Point mutations in a nanobody designed against a phage mRNA interferase

The starting design is a 122-residue nanobody (VHH) that sits across a helix and neighboring strands of its target, an mRNA interferase from an unclassified Caudoviricetes phage. All structures and binding outcomes described here are computed predictions, not measurements.

Target sequence: MRYKQNVCRGDVFYADLNPVIGSEQGGIRPVLILQNNIGNRFSPTIIVVPLTTKPKKCLPMHHVITKGNYEFLLADSIALVEQIRSIDRSRLKEWIGSLLDKDVERIYTKAIINLASD

Starting design: QVQLAESGGGLVQAGGSLRLSCAASGRTVIYIVMGWFRQAPGKERDFVAGINVFTGRTYYADSVKGRFTITRDNYKNTLYLQMDSLKPEDTAVYYCKGLYIDSETRLAASVWGQGTLVTVSS

In silico complex, binder last:
Amino acid sequence: MRYKQNVCRGDVFYADLNPVIGSEQGGIRPVLILQNNIGNRFSPTIIVVPLTTKPKKCLPMHHVITKGNYEFLLADSIALVEQIRSIDRSRLKEWIGSLLDKDVERIYTKAIINLASD
Amino acid sequence: QVQLAESGGGLVQAGGSLRLSCAASGRTVIYIVMGWFRQAPGKERDFVAGINVFTGRTYYADSVKGRFTITRDNYKNTLYLQMDSLKPEDTAVYYCKGLYIDSETRLAASVWGQGTLVTVSS
Repeated sequence: MRYKQNVCRGDVFYADLNPVIGSEQGGIRPVLILQNNIGNRFSPTIIVVPLTTKPKKCLPMHHVITKGNYEFLLADSIALVEQIRSIDRSRLKEWIGSLLDKDVERIYTKAIINLASD
Repeated sequence: QVQLAESGGGLVQAGGSLRLSCAASGRTVIYIVMGWFRQAPGKERDFVAGINVFTGRTYYADSVKGRFTITRDNYKNTLYLQMDSLKPEDTAVYYCKGLYIDSETRLAASVWGQGTLVTVSS
């Protein structure tokens, strides 16, 4: 198990997202930490976006994280921007790795731009 | 309960400036990103500028880079768009939008403002 003492923006952890309602992404899944590091240090909750390699439905706002940049990924991964959520930090399990800041910022870009389509 | 309200639109000549405001009100929530969008007559609503609420990093459509500046006052919970060197093609209804975490569901939710008209005459 890879250990990381502090949760930082851009980190990818396995997290237990159960229980869920409806079409929410559940199960033990990789999540990307979006919250700023002050919040990550002092807040009991963490803002995350779930990652998947096989979404049931591909939406235009999905951001693809290319495996070739990250050895800890098994395949190209998709950030499910529409399922951003706040979770209790106790749901975070194993640290998997960390994304470059540019990929984290692209997820914010997708979140902003996708808001226009609604 | 969560509301955004834009103000500051109006008529301005080409080359002029305007500053739009977007005041957040109602129930206090945690915003993740906020942005400005615009819709010209007969066109789709387009992204103009955005801000990452946590880091303050800003994002701009290519058509407005160097002319528009997005800022946010966390104290007043107000988003701004400074628009300089305005062109007739900037004429549109400008909308503020926010993505926030709903405190009851713990899920992301969004809110639009009502829009403010900006007209740039030649």

Each chain is numbered sequentially, without an antibody numbering scheme, and residues belong to the nanobody unless marked as the target's. CDR1, CDR2 and framework residue F47 cover the helix bearing target E105, Y108, I112 and I113. CDR3 runs alongside target residues 84 to 86, joined to them by backbone hydrogen bonds from R106 and A108. The target's tail, L115 to D118, lies against the base of CDR3 and framework residues F37 and W112.

The first mutant, G50W, puts tryptophan at a CDR2 glycine that grazes target I112. The result is a large predicted loss relative to the starting design. The mutant cannot be placed on the target with confidence, so its contacts are unknown. Glycine has no side chain, and there is probably too little room here for a bulky indole ring.

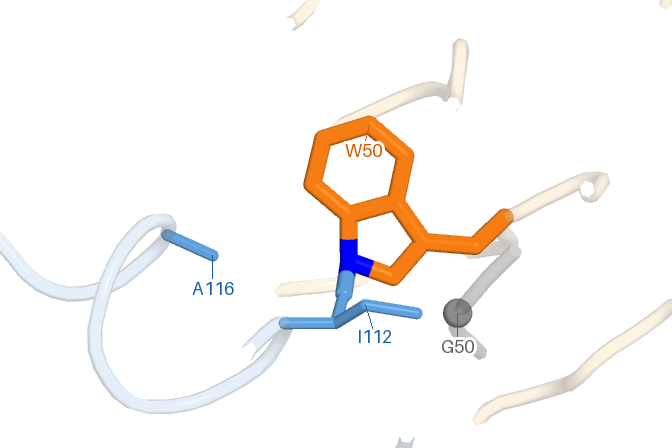
G50W beside target I112 and A116, with the old residue in gray, the new one in orange and target residues in blue. In every panel, a dashed line is a polar contact in that particular model; a bond that most other predictions lack is treated as absent in the text.

In CDR3, I101L changes an isoleucine that rests on target I47, I84 and R85. Predicted affinity falls, and no reliable binding arrangement emerges. The two side chains match in size and are both hydrophobic, which suggests that this patch of strands prefers the shape of isoleucine, branched next to the backbone.

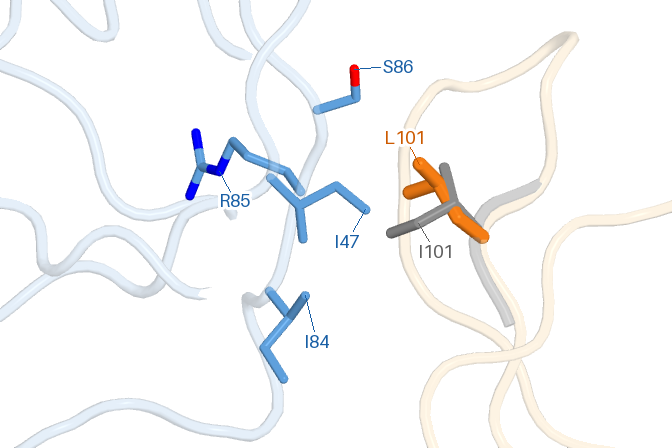
I101L with target I47, I84, R85 and S86.

I51M replaces a CDR2 isoleucine that has only marginal contact with target I112. Predicted affinity is about the same, and the starting design remains the best design so far. Methionine stays just as peripheral, which probably explains the indifference, although K97 gains packing against target D118.

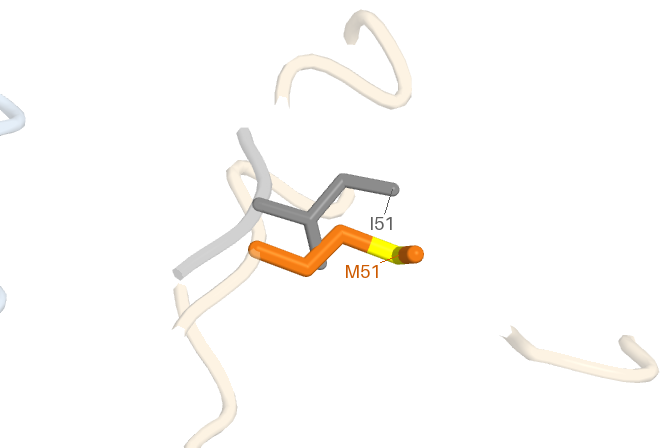
I51M, with no target residue near enough to be drawn.

S110A removes the hydroxyl of a CDR3 serine that hydrogen bonds to target D118. The mutation is predicted to stabilize the complex and is carried forward. A110 lies against target S117 and makes a backbone hydrogen bond to it. K97 gives up its salt bridge with target D118 but now contacts target I112 and hydrogen bonds to its backbone. L99 reaches target A111, while F47 loses contact with target I112. Trading polar links to the very end of the target for a closer fit of CDR3 against the helix may account for the gain.

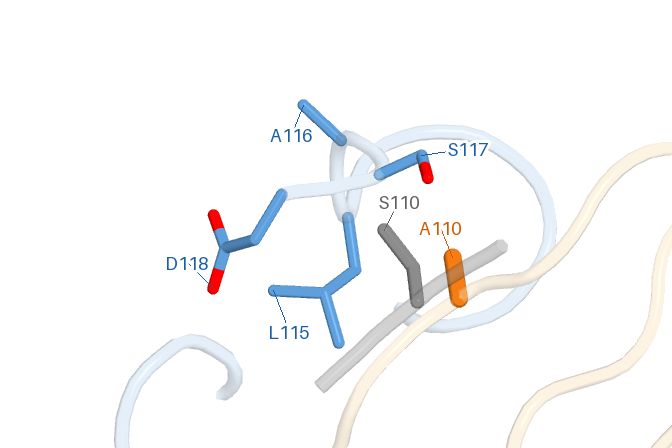
S110A with target L115, A116, S117 and D118.

F54Y adds a hydroxyl to a CDR2 phenylalanine that, in the best design so far, nestles among target Q35, N36, I47 and Y108. This brings a predicted loss, and the mutant's position on the target is uncertain. The hydroxyl lengthens the side chain and needs a hydrogen bond partner, and the site may accommodate neither demand.

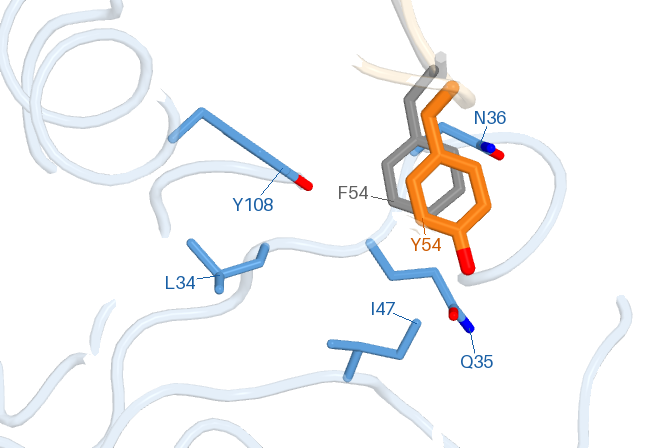
F54Y among target L34, Q35, N36, I47 and Y108.

Y59L exchanges a CDR2 tyrosine that both leans on target E105 and hydrogen bonds to it. Predicted affinity falls sharply, with no trustworthy model of the complex. Leucine is shorter and its side chain cannot form a hydrogen bond, so the loss could reflect the missing hydroxyl, the missing ring or both.

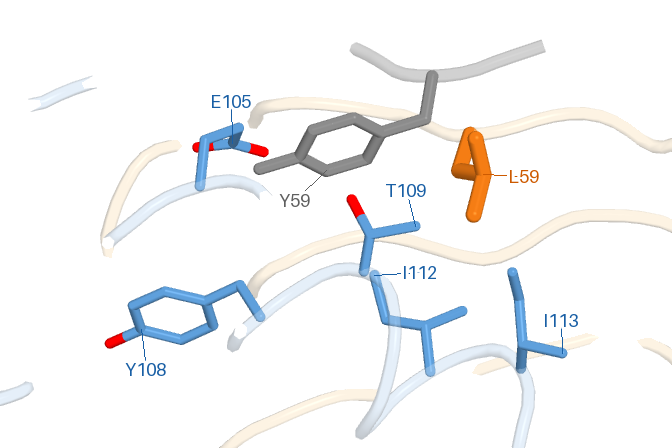
Y59L with target E105, Y108, T109, I112 and I113.

F54I substitutes a branched aliphatic side chain for the ring that meets target Q35, N36, I47 and Y108. It is predicted to destabilize the complex greatly, and its contacts cannot be assigned. Taken with F54Y, this suggests that hydrophobicity alone is insufficient and that the site suits a flat ring without a polar tip.

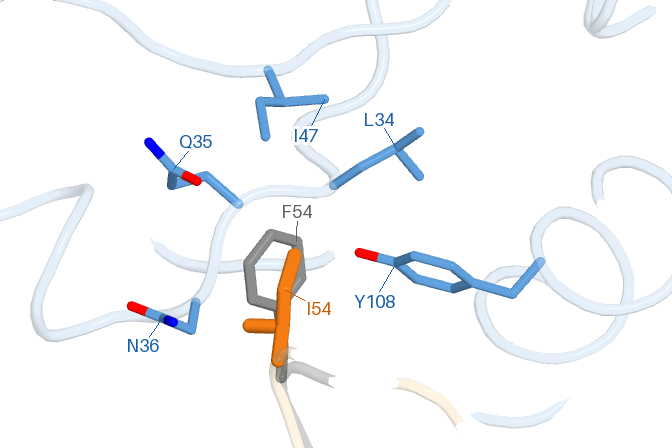
F54I among target L34, Q35, N36, I47 and Y108.

A108H alters a CDR3 alanine that sits against target I84 and shares a backbone hydrogen bond with it. A large predicted loss follows, without a dependable placement of the nanobody. Paired backbones lie close together, and a larger, polar imidazole may push them apart.

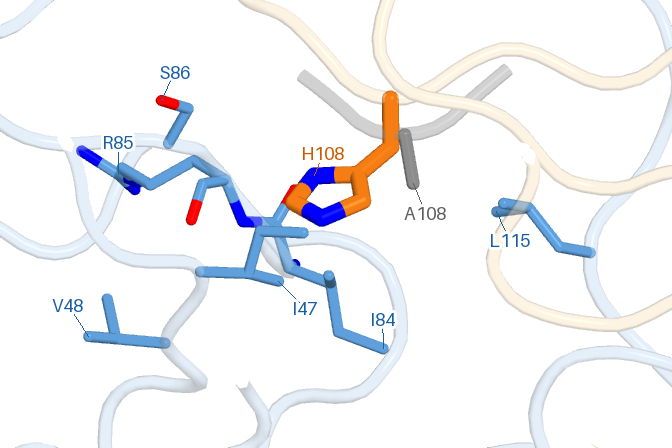
A108H laid onto the earlier design's pose, with target I47, V48, I84, R85, S86 and L115.

T55H changes a CDR2 threonine that only brushes target R9 and E105. Predicted affinity holds roughly steady, and the mutation is not kept. Histidine hydrogen bonds to both target residues and rests against the arginine. At the rim of an interface, such bonds may do little more than replace bonds to water.

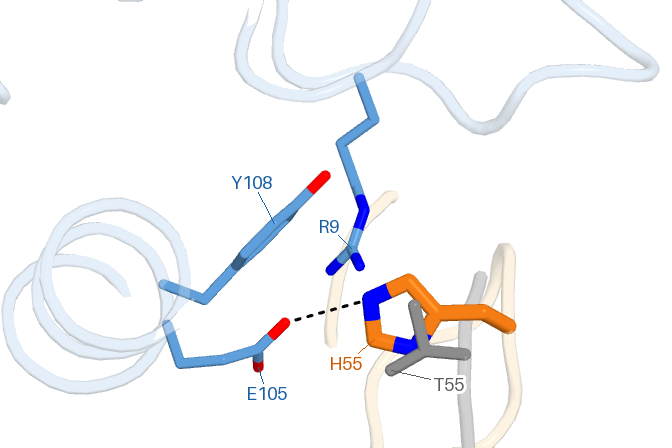
T55H with target R9, E105 and Y108.

I101L is next made in the design carrying S110A, where the isoleucine contacts target I47 and R85. Here the predicted loss is large, and again the mode of binding is unresolved. A loss in both backgrounds strengthens the inference that side chain shape matters at this position.

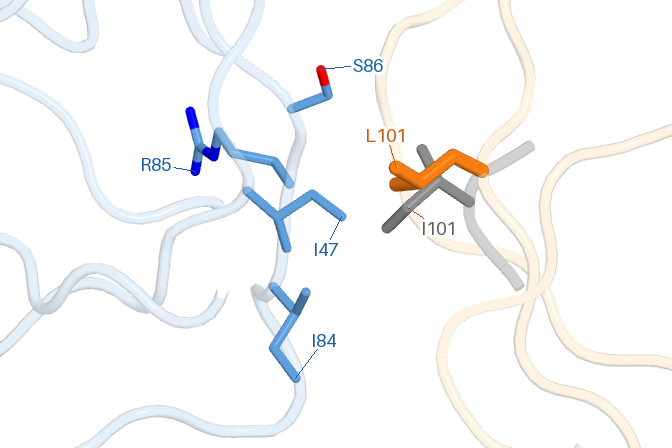
I101L in the S110A background, with target I47, I84, R85 and S86.

A108I places a larger hydrophobic residue at the alanine paired with target I84. Predicted affinity falls steeply, and no convincing complex is obtained. Since polar histidine and nonpolar isoleucine fare alike, bulk is the likelier problem than polarity.

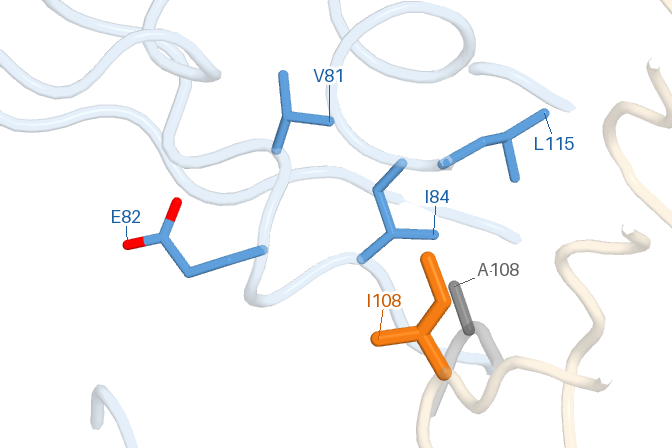
A108I with target V81, E82, I84 and L115.

A109K introduces lysine at the adjacent CDR3 alanine, which makes glancing contact with target L115. The outcome is a predicted gain, and the mutant, carrying S110A and A109K, becomes the best design so far. Lysine touches target L115 just as lightly and finds no new partner, so the contacts do not explain the improvement.

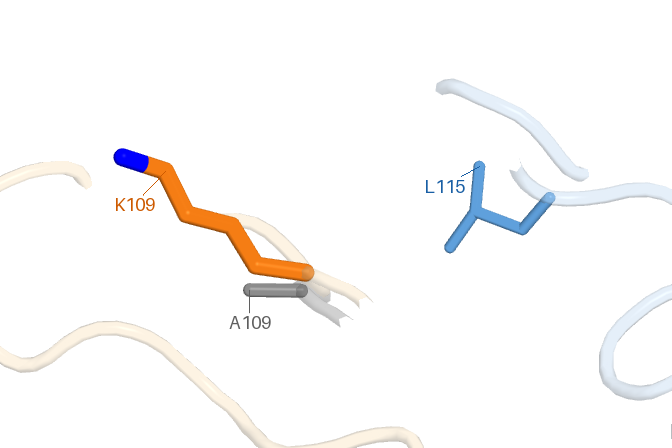
A109K near target L115.

In CDR1, V33L lengthens a valine seated on target Y108 and I112. The mutation is predicted to destabilize the complex. Leucine keeps those contacts and extends to target A111, but its neighbors lose ground: F37 parts from target I112, F54 parts from target Y108, and N52 loses a hydrogen bond to target E105. The longer side chain seems to prop the nanobody away from the helix, costing more than it adds.

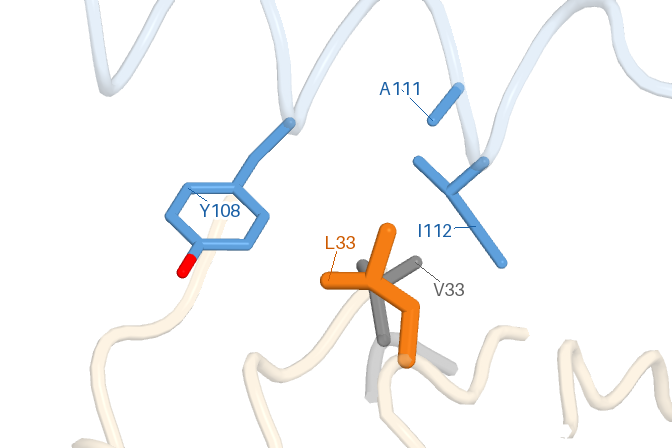
V33L with target Y108, A111 and I112.

K97H replaces the CDR3 lysine that lies along target I112 and hydrogen bonds to the backbone of target I112 and L115. There is a large predicted loss, and the modelled arrangement is too uncertain to interpret. Lysine's long, flexible chain can bring a positive charge to the free carbonyls at the end of a helix. Histidine, shorter and mostly neutral, probably cannot.

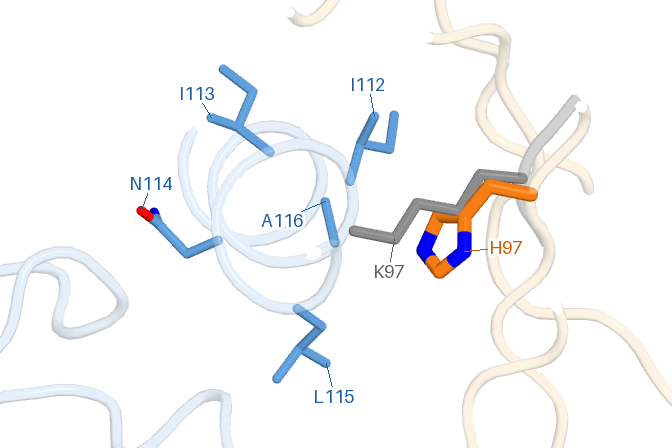
K97H with target I112, I113, N114, L115 and A116.

L107R puts a charge on a CDR3 position where leucine contacts target Q83 and R85. The predicted stability of the complex is essentially unchanged, and leucine stays. Arginine preserves the packing and adds a hydrogen bond to the backbone of target E82, but it also comes close to the positive charge of target R85. The new bond and the repulsion may cancel.

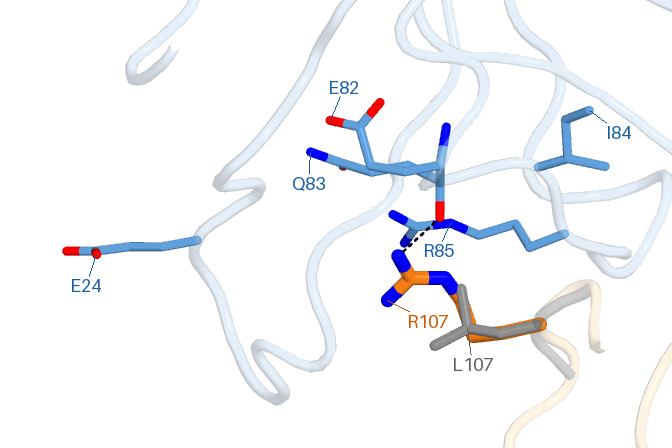
L107R with target E24, E82, Q83, I84 and R85.

A110L enlarges the alanine introduced earlier, which rests on target S117. Predicted affinity falls far below that of the best design so far. Leucine contacts target L115 as well as S117, while I32 gains contact with target Y108 and R106 with target S86. However, L99 comes away from target A111 and I112, and Y59 loses its packing against target E105. Considering serine, alanine and leucine together, a small nonpolar residue here appears best at letting CDR3 settle on the helix.

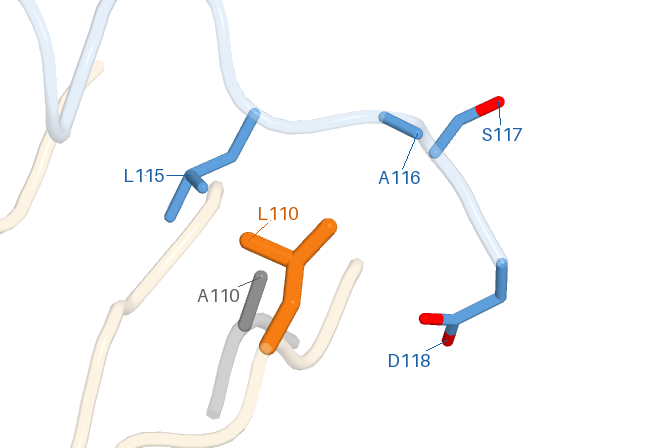
A110L with target L115, A116, S117 and D118.

L99I moves the branch point of a CDR3 side chain that covers target A111, I112 and L115. Predicted affinity rises, and L99I joins S110A and A109K in the best design so far. Isoleucine touches the same target residues. Elsewhere, the packing of Y59 shifts from target E105 to target T109, and F37 loses contact with target I113. A better fit to the hydrophobic patch is plausible, although the contacts give no clear reason.

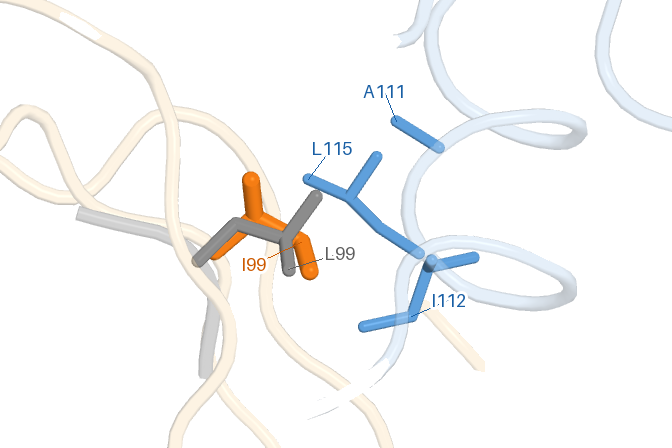
L99I with target A111, I112 and L115.

R106G strips the side chain from a CDR3 arginine whose backbone hydrogen bonds to that of target S86. Neither a clear gain nor a clear loss is predicted, and the mutation is not carried forward. Glycine maintains the backbone bond, and R57 gains a salt bridge with target D101. Position 106 apparently contributes mainly through its main chain.

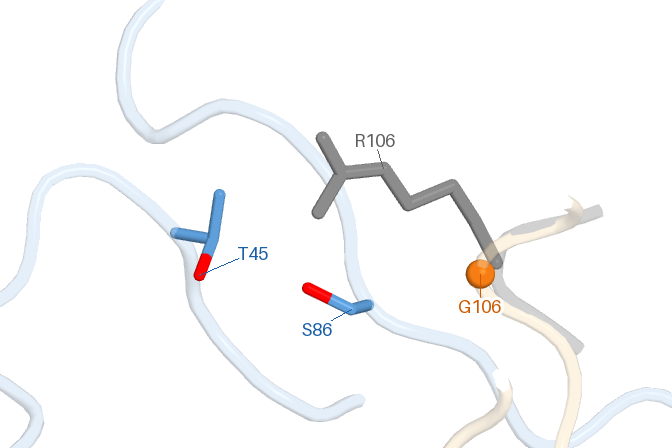
R106G with target T45 and S86.

The best design overall combines S110A, A109K and L99I, all in CDR3. It shows a large predicted gain over the starting design, and its interface is modelled with moderate confidence.

Final design: QVQLAESGGGLVQAGGSLRLSCAASGRTVIYIVMGWFRQAPGKERDFVAGINVFTGRTYYADSVKGRFTITRDNYKNTLYLQMDSLKPEDTAVYYCKGIYIDSETRLAKAVWGQGTLVTVSS

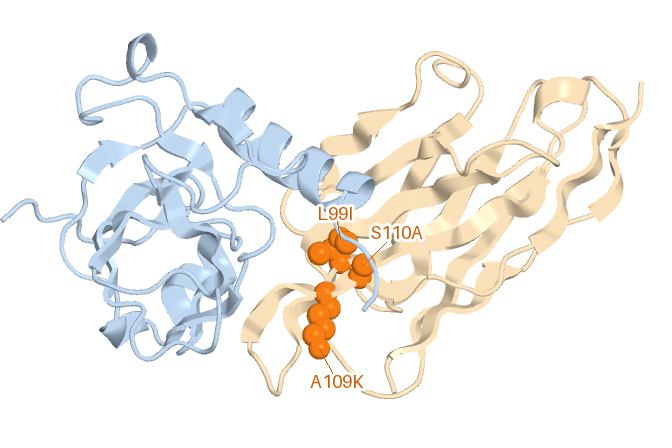
The whole final complex, with the target in pale blue, the nanobody in pale orange and its mutated side chains I99, K109 and A110 as orange spheres.

Against this target, the predictions favor closely fitted hydrophobic side chains supported by hydrogen bonds to the target's backbone. On the helix, they favor valine at 33 against target Y108 and I112, isoleucine at 99 over target A111, I112 and L115, and tyrosine at 59 bonded to target E105. Lysine at 97 reaches the backbone where that helix ends. Phenylalanine is preferred at 54, among target Q35, N36, I47 and Y108, and isoleucine at 101, against target I47 and R85. The backbone at 106 and 108 pairs with target S86 and I84. Small residues do best at the close approaches, with glycine at 50 and alanine at 108 and 110, while lysine is favored over alanine at 109 for no evident structural reason.

Positions 51, 55, 106 and 107 tolerate the substitutions tried, and extra hydrogen bonds from 55 or 107 bring no predicted gain. The predictions argue against added bulk at 33, 50, 108 and 110, and against replacing F54, Y59 or K97. They also caution against treating leucine and isoleucine as interchangeable, since isoleucine is predicted to bind better at both 99 and 101.